# Fitting a helical minibinder to an acylphosphatase

How can a small helical protein grip a surface where greasy side chains lie among charged ones? Covering a hydrophobic group is usually favorable, but stripping water from its charged neighbors is costly unless they find new partners. The acylphosphatase of Bordetella parapertussis poses this problem along several strands and nearby loops, where aromatic and aliphatic residues mingle with glutamates.

Target sequence: MSDAHMETVHVIVKGKVQGVGYRHAAVRRAHMLGVTGWVQNLPDGTVEAVVQGTADQVDHMLEWLRRGPPAAQVRELASERSFEEKRYKHFAQL

Starting binder, 93 residues: SRDERFFRMGKEFYRQFEDLGEAGRLTEENVMDLLHRAVRALRAAGASNAEVVQVFRQFYRAYGRIMRQAPDADPEAVARTAEAMLRLIAEVA

Predicted starting complex, target first:
């Protein structure tokens, strides 16, 4: 389909976000929204993600990432447009 | 718009960064040469210090991600390059 309006956004999530099912829940939500990319725990306790989709898909995914699953406590989400040109076919837990 | 122009410039330099990564040539020399060329280009186009820093944060994060996945990476060389990148970011800020 048309990729003319695809966005790729890089995300860092801070808070109580590891060991709480965050990445697993993010994969399920991404599949429901049709978002591609990936999510990964970083050694500093944060979660890093790339979110790719239409503007609406990305907006909805970011909205969910700010909340997370019930056990998570998201204190901060930072996002910016990614320079990556890679096209993701799936949303992966890394 | 101004934001779109600087985004496109950052994207072009980022593509060059990815090319170096694919070639296994993300040496300190190549990384810092690329970043210095990007500073000069962005400033010549009128980018503020904050706009340059915003572009460089993406390079720094990408470097870390790529090198964490590189099987032959020398940890000390990676740390030195990352420190040099952070120093340049701080100098620009």

Nothing here is measured at the bench: the structures are modelled, and each effect is judged from a computed assessment of the interface. Every trial mutates the binder and is compared with the baseline, the best design up to that point.

## Helix 1 and the loop around target Phe83

At the start, binder helices 1 and 3 surround target Phe83, while helix 3 continues across the target's strands.

Trial 1, G10N+K11F+Q54K, is predicted to diminish binding sharply. In the baseline, binder Gly10 grazes target Phe83, Lys11 lies against target Phe83 and Glu85, and Gln54 on helix 3 brushes target Glu80. The variant has no reliable docked position, so its contacts are unknown. Asparagine may crowd the space that glycine leaves, and phenylalanine removes a positive charge beside an acid.

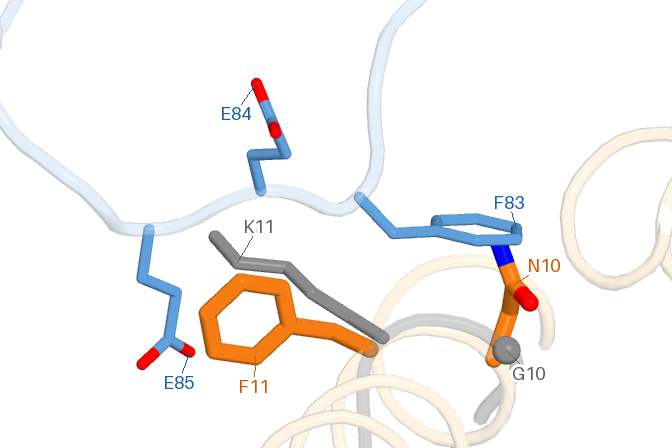
K11F and G10N are laid onto the earlier design's pose near target Phe83, Glu84 and Glu85, with old side chains gray, new ones orange and target residues blue. These views use one predicted model apiece and draw its polar contacts as dashes; the description keeps to bonds found in a majority of the models.

In trial 2, K11F+Y14A+R15H is predicted to destabilize the complex severely. Binder Tyr14 normally covers target Phe83 and Glu84, and Arg15 just reaches target Glu85. Again the binder's placement is uncertain. Losing a large ring and two positive charges plausibly leaves helix 1 poorly matched to this acidic loop.

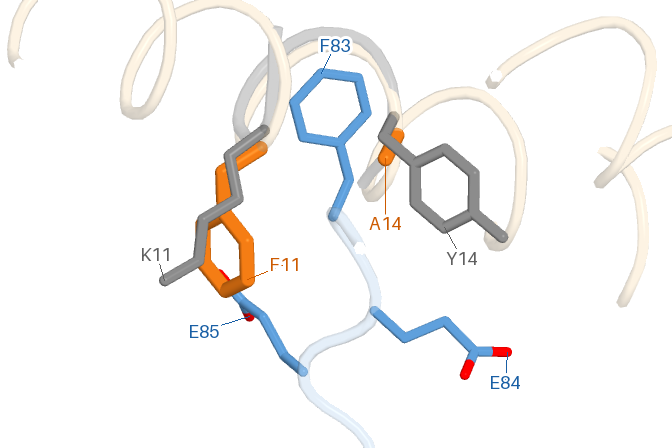
K11F and Y14A are laid onto the earlier pose beside target Phe83, Glu84 and Glu85.

## Where helices 1 and 3 meet the target

Trial 3 combines G10V+R57N+R65K and is predicted to diminish binding greatly. On helix 3, Arg57 has no consistent partner, but Arg65 rests against target Trp38 and forms salt bridges with target Glu48 and Glu84. No dependable arrangement emerges for the variant. Lysine keeps the charge but lacks the flat guanidinium group that can engage several neighbors at once, and valine adds bulk at position 10.

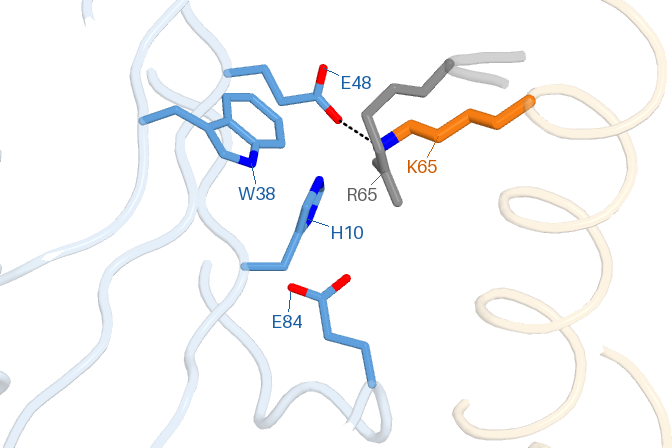
R65K is shown with target His10, Trp38, Glu48 and Glu84.

With G10L+R57A+R68L, trial 4 is predicted to destabilize the complex markedly. Leucine cannot reproduce the salt bridge from binder Arg68 to target Glu48, and Gly10 again gives way to something larger. The variant's docking is unresolved, so either change could be responsible, as could the loss of Arg57.

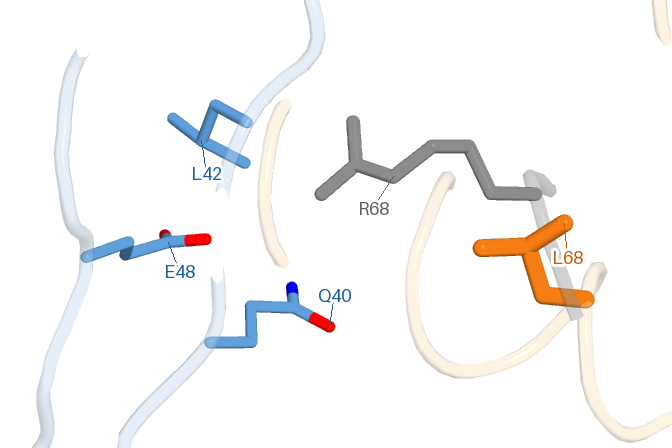
R68L is shown near target Gln40, Leu42 and Glu48.

Trial 5, F7L+Y14H+Q58V, is predicted to diminish binding steeply. Binder Phe7 lies along target Arg81, Ser82 and Phe83, while Gln58 hydrogen-bonds to the backbone of target Arg81 and Phe83. Valine's side chain cannot make such bonds, and the other two mutations shrink groups bordering target Phe83. These are likely costs, though the variant yields no trustworthy geometry to inspect.

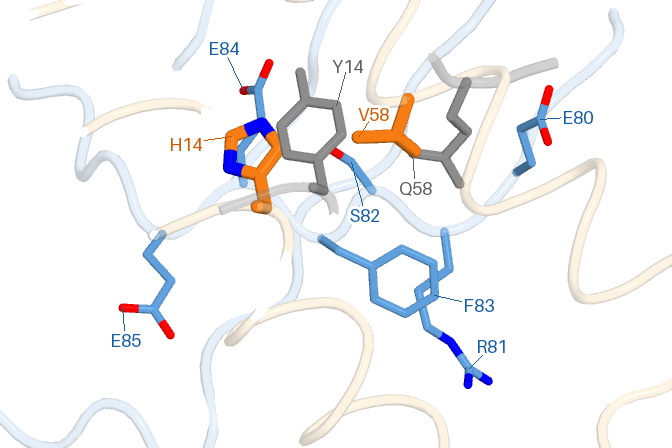
Q58V and Y14H are shown along the target stretch from Glu80 to Glu85.

For trial 6, G10I+Y14L+V55A is predicted to destabilize the complex heavily. All three binder positions border target Phe83, so the mutations add bulk on one side of its ring and remove it elsewhere. The binder cannot be placed with confidence. Every Gly10 replacement so far shares this fate, which suggests limited room, although none is tested alone.

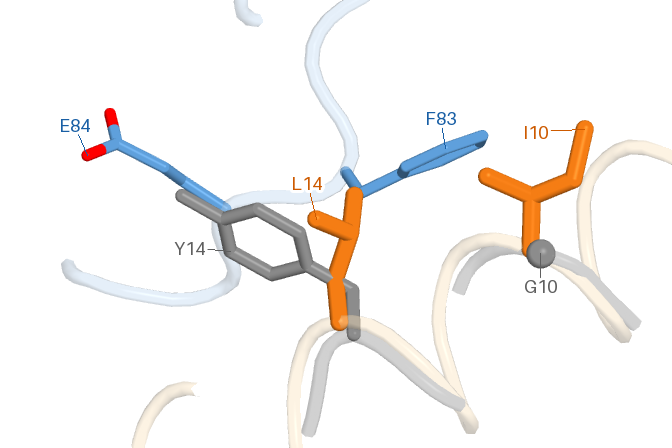
Y14L and G10I are laid onto the earlier pose next to target Phe83 and Glu84.

## Helix 3 across the strands

Trial 7, E18V+Q54N+R61Y, is predicted to boost binding greatly. Binder Arg61 lies over target His10 and Ile12, and tyrosine keeps both contacts while adding target Leu42. A neutral ring probably suits this largely hydrophobic patch better than a charge does. On helix 1, Val18 makes no lasting contact but removes an acid that sat close to target Glu84, and Tyr14 gains a hydrogen bond to that glutamate. Asn54 only skims target Glu80, as glutamine did, and binder Arg68 loses its salt bridge to target Glu48.

Better coverage and less repulsion may both contribute. All three mutations enter the baseline.

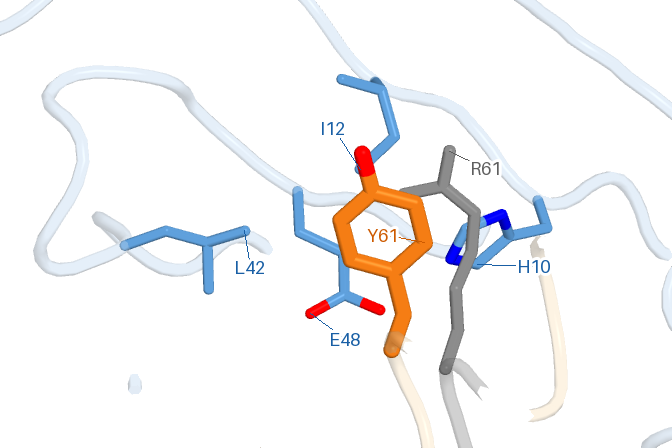
R61Y is shown with target His10, Ile12, Leu42 and Glu48.

In trial 8, E4D+R57K+R65E is predicted to destabilize the complex substantially. Binder Asp4 preserves the salt bridge to target Arg81, but Lys57 drops the one that Arg57 now makes with target Glu80. Glu65 hydrogen-bonds to target Gln40, giving up arginine's contact with target Trp38 and its bridges to target Glu48 and Glu84. Putting a negative charge near two acids is the likeliest source of trouble.

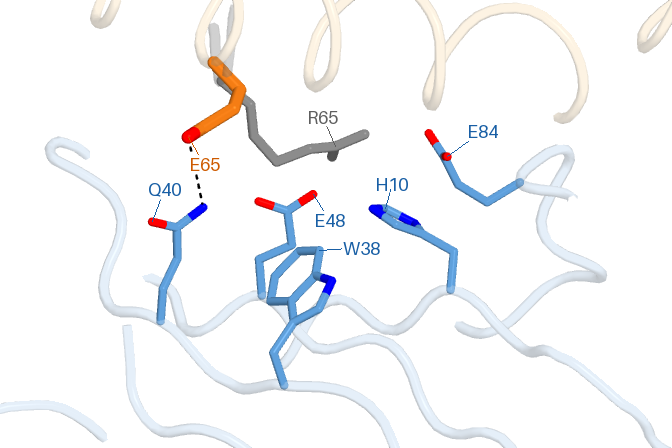
R65E is shown among target His10, Trp38, Gln40, Glu48 and Glu84.

Trial 9 introduces R57T+Q58K+R68S, which is predicted to diminish binding considerably. Binder Lys58 still touches target Phe83 but loses glutamine's backbone hydrogen bonds and its other neighbors. Thr57 gives up the bridge to target Glu80, and Ser68 scarcely reaches target Gln40, to which Arg68 was hydrogen-bonded. An amide can both donate and accept hydrogen bonds, whereas lysine only donates, which may matter against exposed backbone.

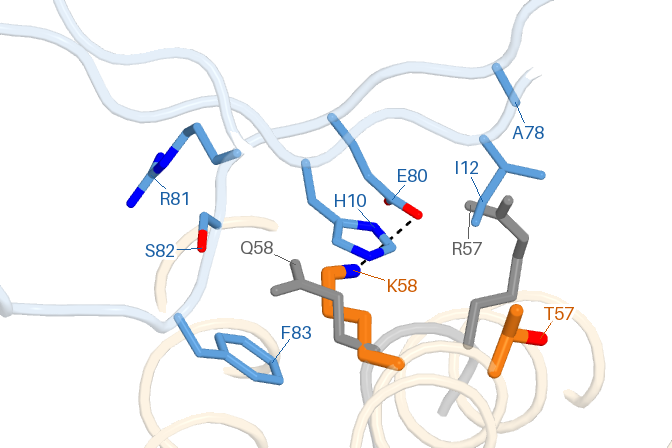
Q58K and R57T are shown with target His10, Ile12 and Glu80 through Phe83.

## The rim of the Phe83 site and the positions behind it

Trial 10, F7M+F56L+Y63H, is predicted to stabilize the complex. Binder Met7 keeps phenylalanine's contacts with target Arg81 and Phe83 but leaves target Ser82. Positions 56 and 63 on helix 3 have no steady partner before or after. Nearby, binder Asp3 replaces Glu4 in the salt bridge to target Arg81, Phe6 reaches target Phe83, and Asn54 settles against target Glu80. Binder Lys11 loses a salt bridge to target Glu85, and Tyr14 its hydrogen bond to target Glu84.

Flexible methionine may let helix 1 sit differently, but the other mutations could also shift the helices. The set is carried forward.

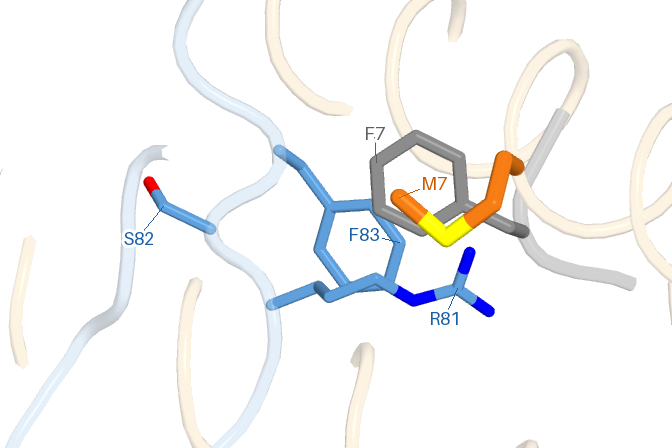
F7M is shown beside target Arg81, Ser82 and Phe83.

In trial 11, A47S+F59L is predicted to boost binding. Neither the loop position 47 nor the helix 3 position 59 consistently touches the target in the baseline or the variant, although Phe59 met target Phe83 in the starting design. The only gain is a contact between binder Gln58 and target His10, too little to explain the result clearly. This variant becomes the baseline.

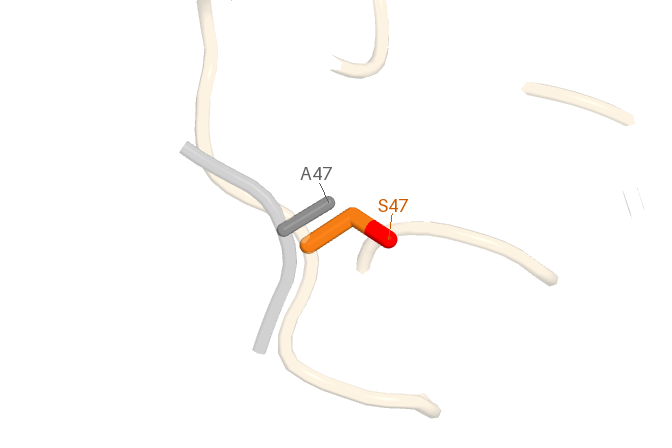
A47S is shown with no target residue close enough to be drawn.

With D3Q+Y14H+Q58N, trial 12 is predicted to diminish binding. Neutral Gln3 loses the salt bridge to target Arg81, while His14 retains tyrosine's contacts with target Phe83 and Glu84. The shorter Asn58 keeps both backbone hydrogen bonds but trades target His10 for Ser82. Binder Asn54 moves its hydrogen bond from target Glu80 to the Arg81 backbone, and Arg57 pairs with Glu80. Preserving the backbone bonds at position 58 thus appears insufficient to offset the other changes.

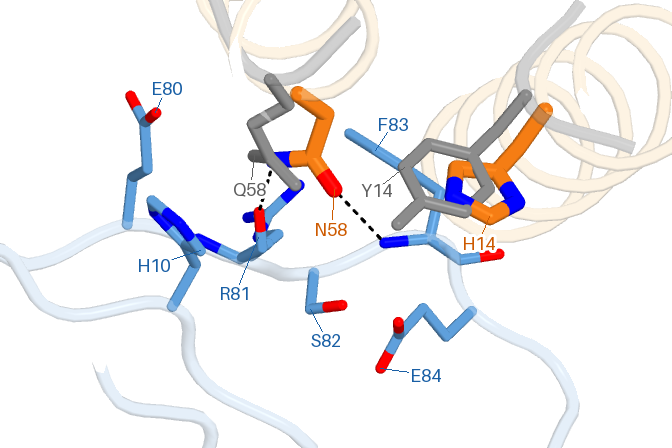
Q58N and Y14H are shown with target His10 and Glu80 through Glu84.

## The Ile12 and Leu42 patch and its polar neighbors

Trial 13, K11R+Y61F+R68K, is predicted to leave binding essentially unchanged. Binder Phe61 touches target His10, Ile12, Leu42 and Glu48 just as tyrosine does, suggesting that the ring matters more than the hydroxyl. Arg11 adds a salt bridge to target Glu85. Lys68 keeps a hydrogen bond to target Gln40 but loses the contacts Arg68 now has with target Pro43 and Glu48. Gains and losses may cancel, and the baseline stays.

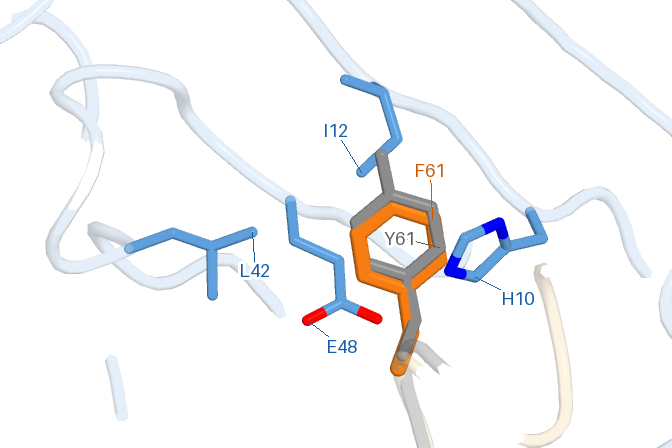
Y61F is shown with target His10, Ile12, Leu42 and Glu48.

In trial 14, Q58M+Y61Q+R65Q is predicted to destabilize the complex strongly. Binder Met58 touches more target residues than glutamine does, yet cannot hydrogen-bond to the backbone. Gln61 retains only target His10, leaving the hydrophobic patch. Gln65 stays against target Trp38 but reduces the salt bridge with target Glu48 to a hydrogen bond. Each of these plausibly contributes.

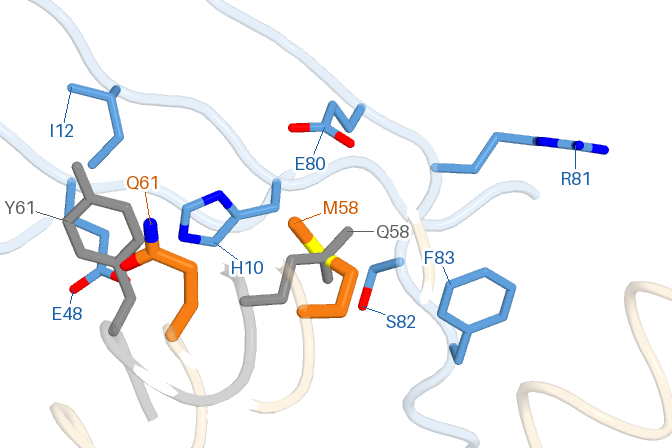
Q58M and Y61Q are shown with target His10, Ile12, Glu48 and Glu80 through Phe83.

Trial 15, N54A+V55I+Y61Q, is predicted to diminish binding sharply. Binder Ala54 loses asparagine's hydrogen bond to target Glu80, while Ile55 touches target Phe83 as valine does. Gln61 now meets only target Glu48, and binder Arg68 loses its bridge to that acid. Both Gln61 variants abandon target Ile12 and Leu42, supporting the inference that this patch needs a broad nonpolar face.

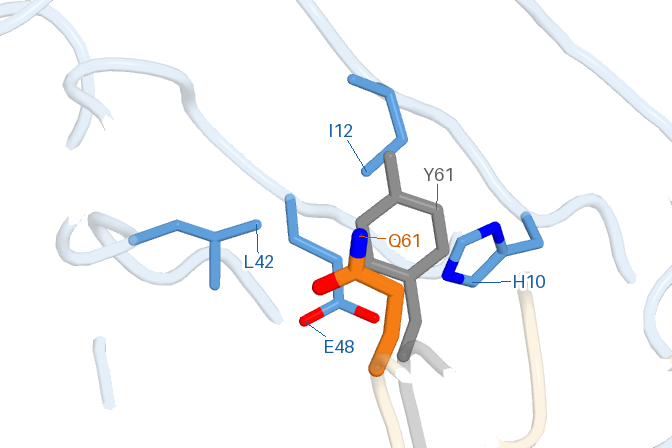
Y61Q is shown near target His10, Ile12, Leu42 and Glu48.

For trial 16, M7D+S48T+Y61H is predicted to destabilize the complex severely. Binder Asp7 leaves target Arg81 and hardly meets target Phe83, a poor neighbor for a carboxylate. His61 keeps target His10 and Ile12 but misses Leu42 and Glu48, perhaps because its ring is smaller and more polar. Loop position 48 of the binder has no steady contact either way. Binder Asp3 and Asn54 also lose their bonds to target Arg81 and Glu80, respectively.

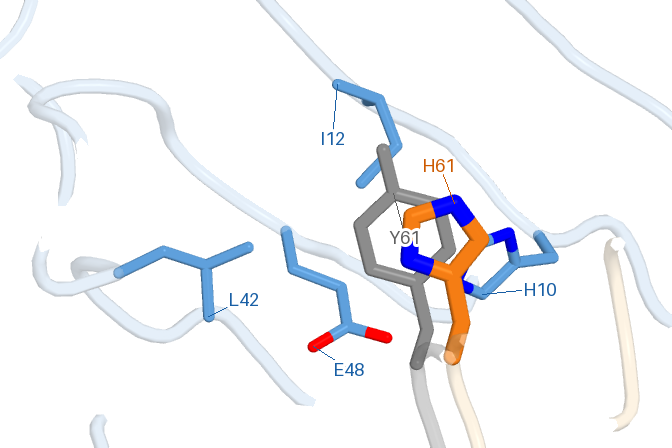
Y61H is shown with target His10, Ile12, Leu42 and Glu48.

Trial 17, F6I+Q58D+R68H, is predicted to diminish binding. Binder Ile6 loses touch with target Phe83, and His68 keeps none of arginine's contacts. Asp58 hydrogen-bonds to target Ser82 and the Phe83 backbone but lets go of the Arg81 backbone, probably because a carboxylate cannot donate a hydrogen bond. Binder Arg57 gains a bridge to target Glu80, but Asp3 loses its bridge and Tyr61 slips off target Leu42.

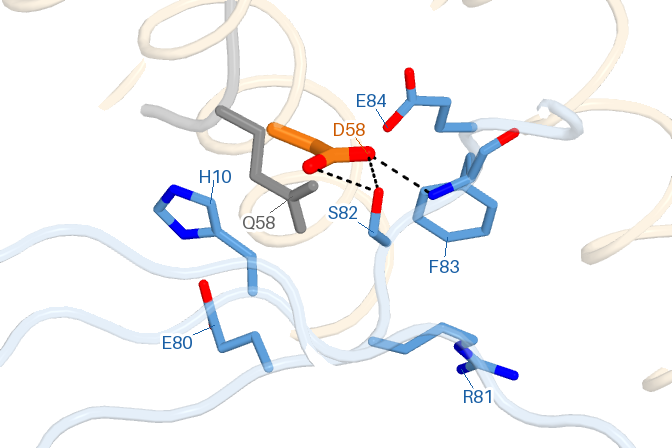
Q58D is shown with target His10 and Glu80 through Glu84.

## The whole interface

The best design is the one from trial 11, carrying F7M+E18V+A47S+Q54N+F56L+F59L+R61Y+Y63H. Its modelled interface is confident, and it is predicted to bind far better than the starting design.

Final binder: SRDERFMRMGKEFYRQFVDLGEAGRLTEENVMDLLHRAVRALRAAGSSNAEVVNVLRQLYYAHGRIMRQAPDADPEAVARTAEAMLRLIAEVA

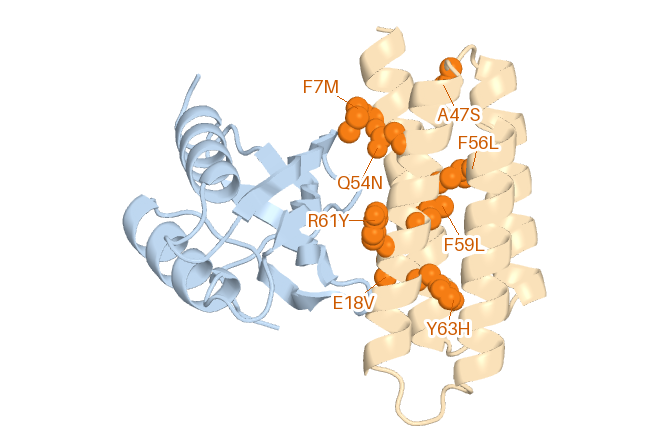
The final complex is shown with the target pale blue, the binder pale orange and side chains that differ from the start as orange spheres.

Because the mutations come in groups, the preferences at single positions remain inferences. The predictions favor enclosing target Phe83 with binder Phe6, Met7, Tyr14, Val55 and the aliphatic stem of Lys11, with glycine left at position 10. Over target His10, Ile12 and Leu42, they favor tyrosine or phenylalanine at binder position 61.

Among polar contacts, they favor binder Gln58, whose amide reaches the backbone of target Arg81 and Phe83, and Arg65, which joins target Trp38 and Glu48. Binder Asp3 pairs with target Arg81, Asn54 with target Glu80, and position 68 appears to suit a long basic side chain near target Gln40.

The predictions disfavor acids at binder positions 7 and 65, and probably 18, along with added bulk at 10, smaller polar residues at 61, and every replacement tried for Gln58.